# Reading a minibinder interface, swap by swap

The target is an NR LBD domain-containing protein from Teleostei: MLSFFSIFKNDNLTEQHMHRRPGAVLQQQASSCRSKKNVALRCPQITCKTASAVLAKTLKFVKNVPCFQELPAEDQIVLVQSSWAPLLVLGMAQDRVDFETRETPEPSMLQKILTSGQERRGSPHEQRDQGVTLADIQGIKEFLTKCWGLDISTKEYVYLKGVLLFNPDLEGLQCVHYIHRLQSEAHQALSEYVKMIHREDPARLVKLFIALSML

The starting minibinder, our first template: MRRRRRRIRRMRRFMRRMNRQERLAIWLIIQYEDAIVELEEELERAMRRLEEGDDDDREEIEEEIERLRKELAELEKDFINFISLFYELIGGNR

Folding the sequences together gives this model.
């Protein structure tokens, strides 16, 4: 939990003293071929810009949830630290962020460097996820496709985001009972909306939560 | 490069304990960094071509260099904005 936030803390890249020449350490540092398939974006500038727009909308959602703002700051941190990534992916579904990938025979230099220290003294453990795999990306794309097939409305997305954000089962929460009530209210609001708007599909609520479970 | 390496070391530690959605977010950061490096290499090659005295193509090479510099500056700006949004989301609620 804390490790992700430390990667971004005080990481301001406003200083543009980037070297025009790459360092000499870039060539073939790691030769670990694991028969895993690697993926890259076909249009990284476009996809990353749209993901930034989704991230900005996710920030607005969290800041504008009144009951969330009334929670102790420690609880707010715990809830966001657990839910930011699934909220981002759900926001990508809402904004119909569709990205193309290509398989690569070799990971990028950065991926090689990030995974080169994982291979120590045999493997007493199963596969610890050492990087982003084709299966990870396929799972995300399957989730997005599922959401698009359900034609989820703006209100349904808001309620689903509320259910994700107000997770009472996280360790370290102070206001567990209140957070549980907030999640239940989001769930009930979703149920009532679905029953009112989608009378033709009595299984729609279940379909929405099955999709959400794919996260 | 030295700042990029420090960021890489932090990312390696972080990736050991991530779920799938967190790995997706880091993957997007990696895609951004790789795109920046690719443009930097293209710019370096174009600058070498200009230095080698290809007088017949000089104006075209200078136009390519200017285009690459603009694209690189825009991509770096977008990357900084992406990172800033994460910092604000994760740590700005204090």
């Amino acid at each position: 939990m804390l490790s992700f936030f430390s990667i971004f803390k005080n990481d301001n890249l406003t200083e543009q003293h980037m070297h025009r020449r790459p360092g000499a350490v870039l060539q073939q540092q790691a030769s670990s071929c694991r028969s895993k398939k690697n993926v890259a974006l076909r249009c990284p500038q476009i996809t990353c810009k749209t993901a930034s727009a989704v991230l900005a909308k996710t920030l607005k959602f969290v800041k504008n949830v009144p009951c969330f703002q009334e929670l102790p700051a420690e609880d707010q941190i715990v809830l966001v630290q657990s839910s930011w990534a699934p909220l981002l992916v759900l926001g990508m579904a809402q904004d119909r962020v569709d990205f193309e990938t290509r398989e690569t025979p070799e990971p990028s230099m950065l991926q090689k460097i990030l995974t080169s220290g994982q291979e120590r003294r045999g493997s007493p453990h199963e596969q610890r996820d050492q990087g982003v795999t084709l299966a990870d990306i396929q799972g995300i794309k399957e989730f997005l496709t599922k959401c698009w097939g359900l034609d989820i409305s703006t209100k349904e997305y808001v309620y689903l985001k509320g259910v994700l954000l107000f997770n009472p089962d996280l360790e370290g929460l102070q206001c567990v009972h209140y957070i549980h009530r907030l999640q239940s209210e989001a769930h009930q609001a979703l149920s009532e909306y679905v029953k009112m708007i989608h009378r033709e599909d009595p299984a729609r609520l279940v379909k929405l939560f099955i999709a959400l479970s794919m996260l | 490069m030295r700042r990029r390496r420090r960021r890489i070391r932090r990312m390696r530690r972080f990736m050991r304990r991530m779920n799938r959605q967190e790995r997706l977010a880091i993957w997007l950061i990696i895609q951004y960094e790789d795109a920046i490096v690719e443009l930097e290499e293209e710019l370096e090659r174009a600058m070498r071509r200009l230095e080698e005295g290809d007088d017949d193509d000089r104006e075209e090479i200078e136009e390519e260099i200017e285009r690459l510099r603009k694209e690189l500056a825009e991509l770096e700006k977008d990357f900084i904005n992406f990172i800033s949004l994460f910092y604000e989301l994760i740590g700005g609620n204090r």

Every structure and binding effect described here comes from computer prediction, not from experiment.

## 1. F14Q and I29L

Binder Phe14 (helix 1) rests on target Ser3 and Phe4, and binder Ile29 (helix 2) on target Phe8. How is binding expected to compare with the template's after these swaps?

It is likely comparable, so the template stays. Gln14 keeps Phe4 and hydrogen-bonds to Ser3, while Leu29 still meets Phe8, so little seems lost.

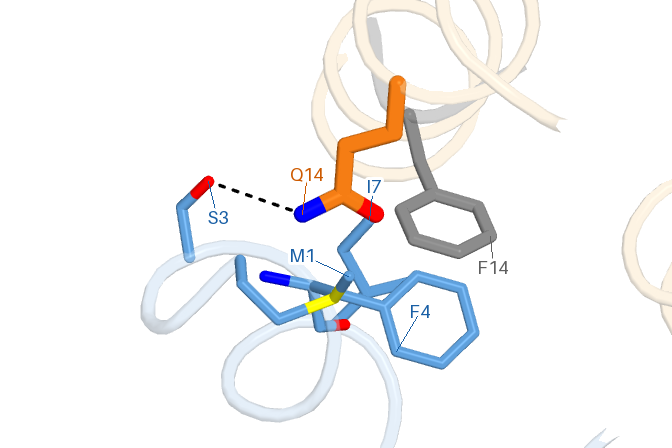
F14Q beside target Ser3 and Phe4, with the old side chain gray, the new one orange and target residues blue. Throughout, dashed lines are the polar contacts of just the one model drawn; only those that persist from model to model count as bonds in the text.

## 2. N93A

Asn93, in the binder's tail, grazes target Val62, Phe68, Gln76 and Val80. Is predicted binding increased, decreased or unchanged by N93A?

Essentially unchanged, and the swap is not kept. Ala93 grazes all but Val80, suggesting that this side chain contributes little.

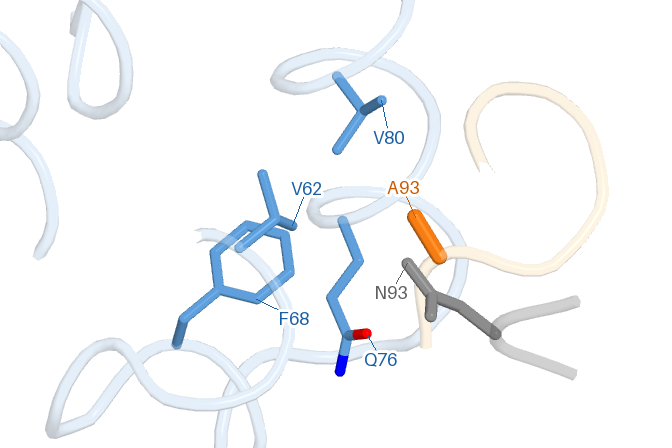
N93A near target Val62, Phe68, Gln76 and Val80.

## 3. L89A

Binder Leu89 (helix 3) lies against target Leu59 and Val80. Would L89A be expected to raise or lower binding?

Raise it, most likely, and this mutant becomes the template. The binder shifts: Ala89 meets target Leu59 and Trp84, binder Phe14 also reaches Trp84, and binder Asn81 hydrogen-bonds to target Ser52. A smaller side chain may let the helix settle closer.

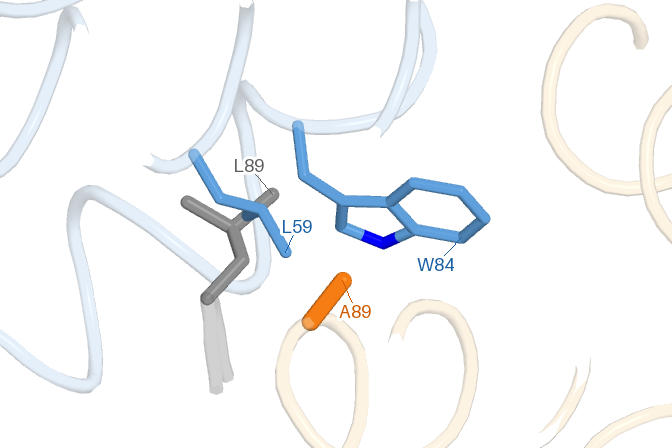
L89A with target Leu59 and Trp84, the old binder overlaid on the new pose.

## 4. E33G, F82M and I90T

Binder Glu33 (helix 2) touches target Leu110. In binder helix 3, Phe82 covers target Ser52 and Leu55, and Ile90 meets target Trp84. Are these swaps likely to harm binding?

Yes, they are predicted to, and the template stays. Gly33 has no lasting contact, Met82 loses Leu55, and Thr90 trades Trp84 for a backbone hydrogen bond to target Gln81. Lost packing or a glycine-loosened helix could be responsible, but no swap is tested alone.

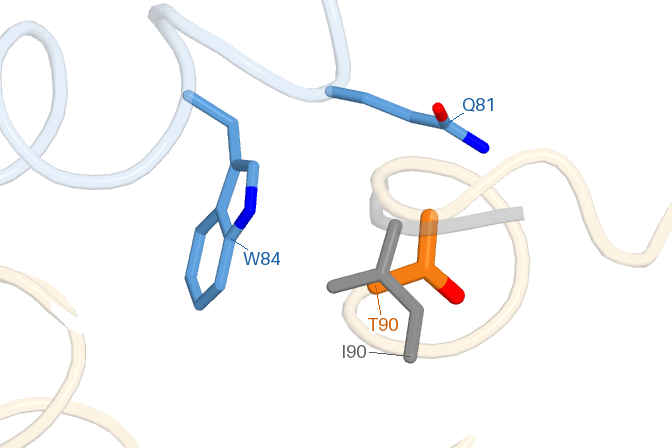
I90T beside target Gln81 and Trp84.

## 5. N81Q and F82L

Binder Asn81 hydrogen-bonds to target Ser52, and its helix 3 neighbor Phe82 contacts target Ser52 and Leu55. How should this mutant bind relative to the template?

Binding is likely impaired, so neither swap is kept. Gln81 loses the hydrogen bond and Leu82 loses Leu55. Both replacements of Phe82 give up Leu55, hinting that the ring's reach matters, though neither is isolated.

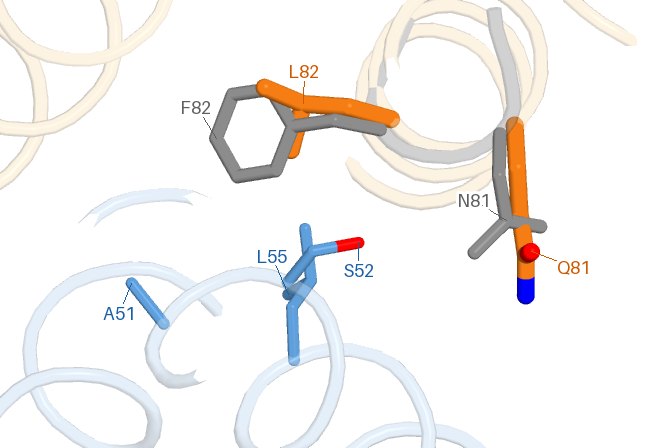
N81Q and F82L near target Ala51, Ser52 and Leu55.

## 6. Q21M and L24R

In binder helix 2, Gln21 nestles among target Ala85, Pro86, Val89 and Leu215, while Leu24 touches target Met92 and Ile140. Do these swaps increase, decrease or preserve predicted binding?

They decrease it sharply and are discarded. No reliable bound structure emerges, so new contacts cannot be read. Burying arginine's charge in a hydrophobic patch is a plausible cause, but Q21M may contribute.

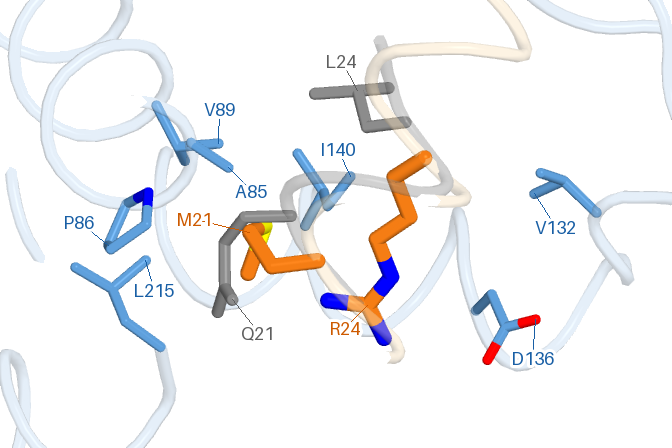
Q21M and L24R among target Ala85, Pro86, Val89, Ile140 and Leu215.

## 7. E74W

Binder Glu74 (helix 3) forms a salt bridge with target Lys49. Should E74W raise or lower binding?

Neither, by prediction, and the template stays. Trp74 leans on Lys49 in a shifted pose, so packing along the lysine may offset the lost charge pair.

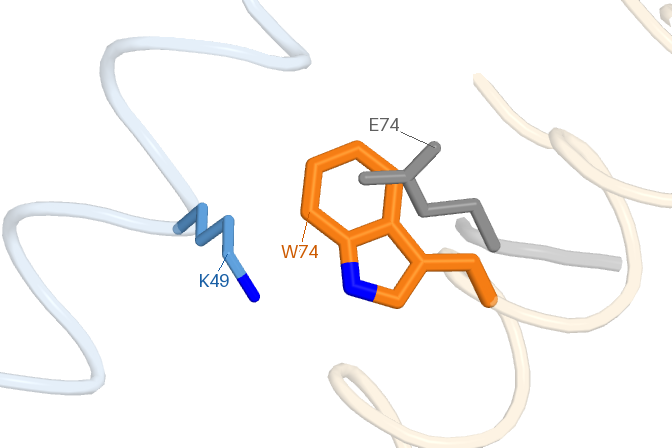
E74W beside target Lys49.

## 8. D34H

Binder Asp34 (helix 2) hydrogen-bonds to target Ser108. Is D34H likely to be harmful?

Yes, binding is predicted to weaken, and the swap is dropped. His34 keeps the bond and presses against Ser108, while binder Asn81 loses its bond to target Ser52. The local contacts do not explain the decline.

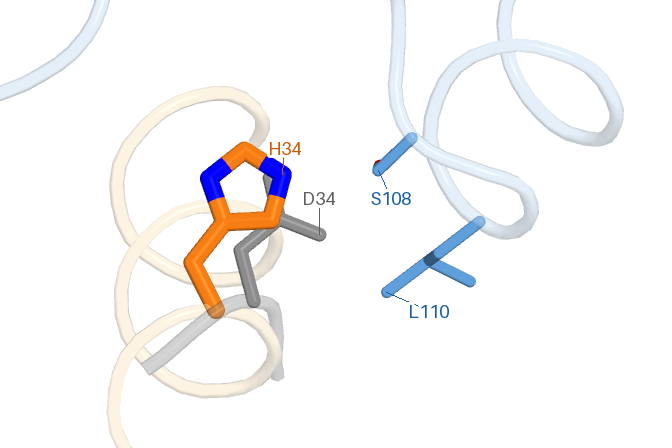
D34H near target Ser108 and Leu110.

## 9. E22I and A89V

Binder Glu22 (helix 2) and Ala89 both touch target Trp84, and Ala89 also meets target Leu59. What binding outcome is expected from these swaps?

Binding is likely much impaired, so the template stays. Val89 keeps both partners, but Ile22 only brushes Trp84, and the shifted binder loses helix 1 contacts with target Ile113 and Leu114. Renewed bulk at position 89 may be unwelcome, though E22I could share the blame.

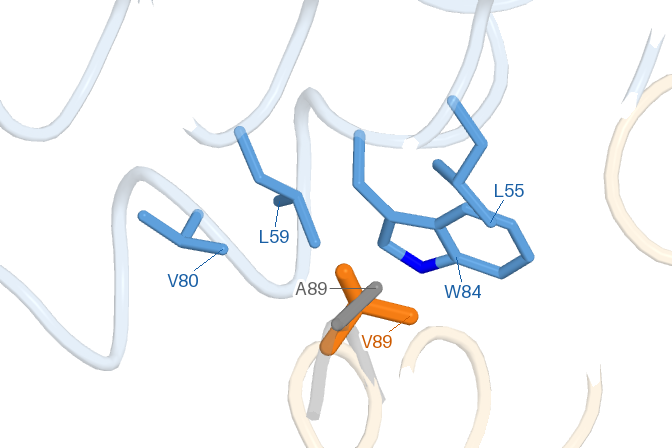
A89V among target Leu55, Leu59, Val80 and Trp84.

## 10. R4F, R20P and D34A

Binder Arg4 (helix 1) has no stable partner. Binder Arg20 (helix 2) touches target Asp136 and Ile140 and hydrogen-bonds to the target backbone at Met214, while binder Asp34 bonds to target Ser108. Is predicted binding increased, decreased or unchanged in this mutant?

Increased, and all three swaps enter the template. The pose shifts, yet Phe4 finds no stable partner, Pro20 only skims Asp136 and Ile140, and Ala34 hardly reaches Ser108. These contacts do not explain the gain or single out a swap.

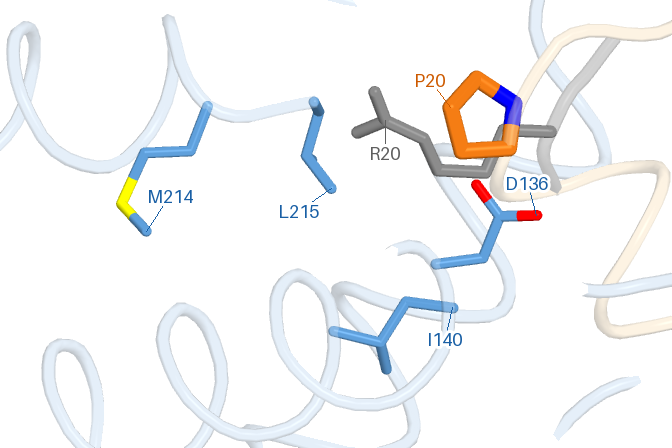
R20P near target Asp136, Ile140, Met214 and Leu215.

## 11. W27F

Binder Trp27 (helix 2) sits among target Val39, Ala40, Leu41, Phe99, Thr101, Val132 and Ile137, hydrogen-bonding to Val39's backbone. Would W27F be expected to raise or lower binding?

Most likely neither, so Trp27 stays. Phe27 loses the hydrogen bond, Phe99 and Thr101 but keeps the remaining packing, suggesting that a smaller aromatic ring suffices.

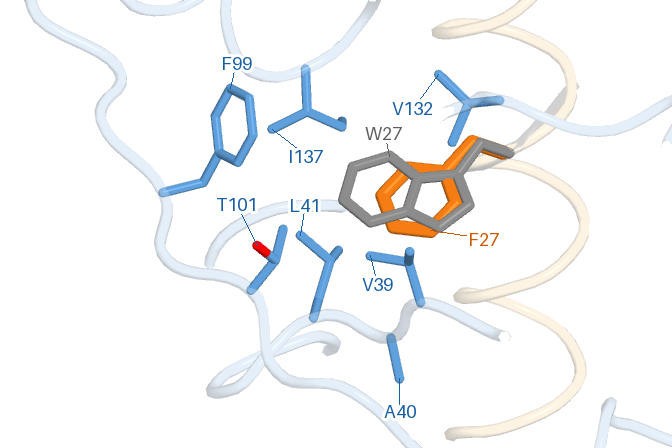
W27F among target Val39, Leu41, Phe99, Val132 and Ile137.

## 12. R12I

Binder Arg12 (helix 1) lies on target Leu114 and hydrogen-bonds to target Ser116 and the Ile113 backbone. Is R12I likely to hurt binding?

Yes, the prediction worsens, so Arg12 stays. Ile12 still touches Leu114, but its side chain cannot hydrogen-bond, and binder Ile8, Met11 and Met15 lose contacts as the pose moves. Arginine's bonds probably anchor this helix.

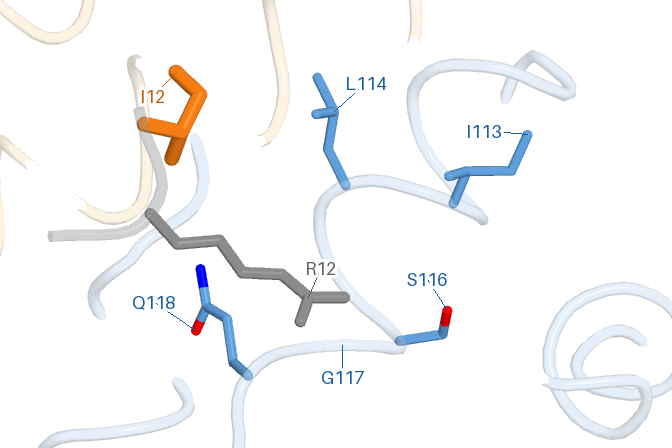
R12I beside target Ile113, Leu114 and Ser116.

## 13. E74R, D78Y and F86L

In binder helix 3, Glu74 pairs with target Lys49, Asp78 grazes target Lys49 and Ser52, and Phe86 rests on target Trp84. How is this mutant expected to compare with the template?

It likely binds far less well and is discarded. In a shifted pose, Arg74 loses the salt bridge, Tyr78 lies against Lys49, and Leu86 meets target Leu55 and Trp84. Since E74W is tolerated, the missing bridge alone seems an insufficient cause. Charge repulsion, tyrosine's bulk or losing Phe86's ring may matter.

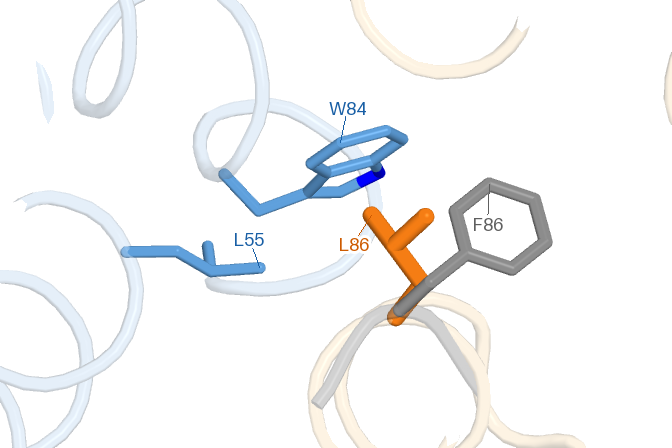
F86L beside target Leu55 and Trp84.

## 14. Y32F and N81Q

Binder Tyr32 (helix 2) touches target Cys48 and hydrogen-bonds to its backbone, while binder Asn81 now only brushes target Ser52. Do these swaps increase, decrease or preserve predicted binding?

They increase it, giving a new template. The binder shifts, Phe32 contacts Cys48 and Ser52, and Gln81 hydrogen-bonds to Ser52. Removing the hydroxyl may allow a seating that suits glutamine's longer reach. N81Q also appears in mutant 5, so any benefit may depend on its surroundings.

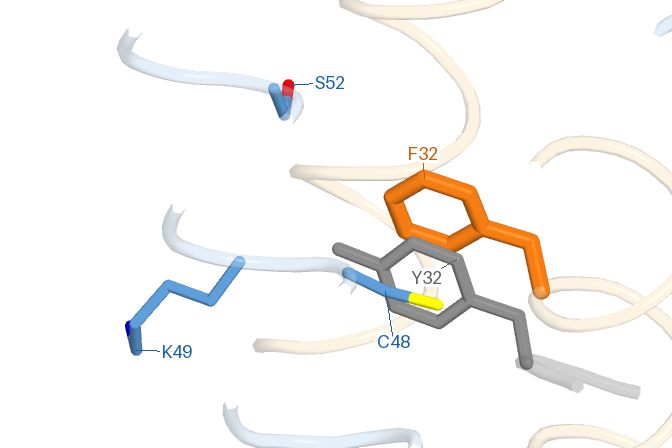
Y32F near target Cys48, Lys49 and Ser52.

## 15. E76D

Binder Glu76 (helix 3) makes no lasting target contact. Should E76D raise or lower binding?

Neither is predicted, and the template stays. Asp76 hydrogen-bonds to target Ser3, but lost packing elsewhere, including binder Ile83 on target Phe8, may cancel any gain.

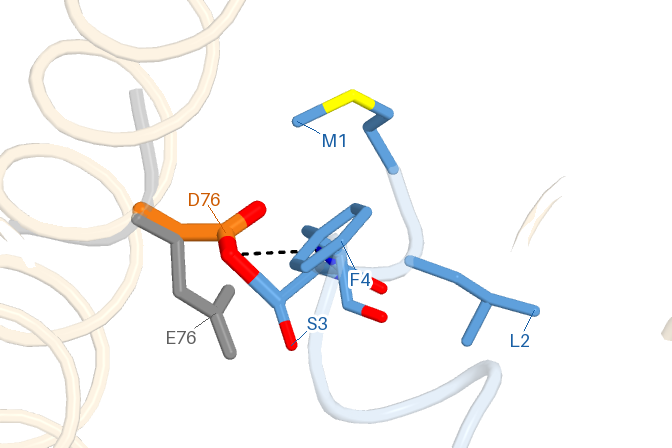
E76D near target Leu2, Ser3 and Phe4.

## 16. L24F

Binder Leu24 sits against target Met92 and Ile140. Is L24F likely to harm binding?

No, it is likely neutral, and the template stays. Phe24 keeps both partners and adds target Val89 and Phe99, while some contacts elsewhere lapse. The patch apparently accepts a larger hydrophobic group without rewarding it.

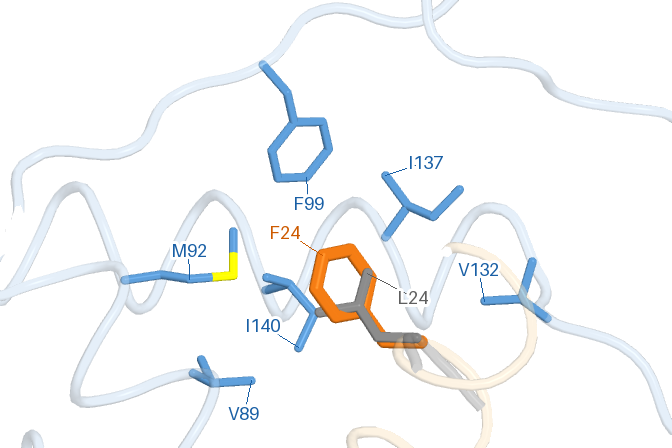
L24F among target Val89, Met92, Phe99 and Ile140.

## What this target wants

Mutant 14 is the best overall. It carries R4F, R20P, Y32F, D34A, N81Q and L89A, and is predicted to bind far better than the start, with a confidently modelled interface.

Its sequence: MRRFRRRIRRMRRFMRRMNPQERLAIWLIIQFEAAIVELEEELERAMRRLEEGDDDDREEIEEEIERLRKELAELEKDFIQFISLFYEAIGGNR

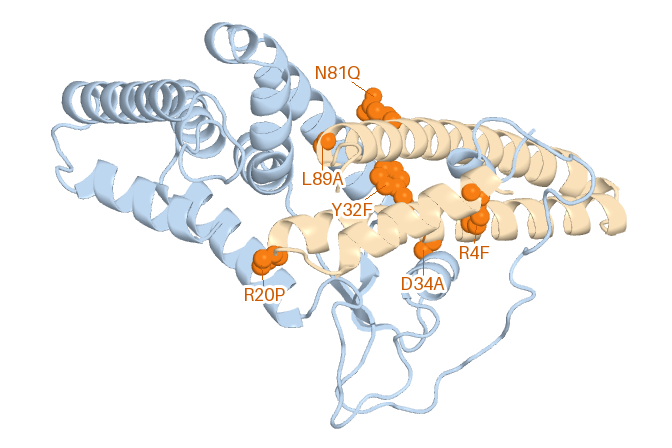
The final complex, with the target pale blue, the binder pale orange and side chains that differ from the start as orange spheres.

The predictions favor hydrophobic packing from binder helix 2: leucine or phenylalanine at 24 against target Met92 and Ile140, and an aromatic ring at 27 beside target Val39 and Leu41. In helix 1, they favor Arg12, hydrogen-bonding near target Leu114. In helix 3, they favor a small alanine at 89, which joins binder Phe86 and Ile90 around target Trp84.

Less certainly, because the swaps come in groups, they favor binder Phe32, Gln81 and Phe82 around target Ser52, the binder trio of Phe4, Pro20 and Ala34, and keeping binder Gln21.

They argue against isoleucine at binder position 12 and histidine at 34. Grouped swaps also cast doubt on positive charge at 24 or 74 and on valine at 89.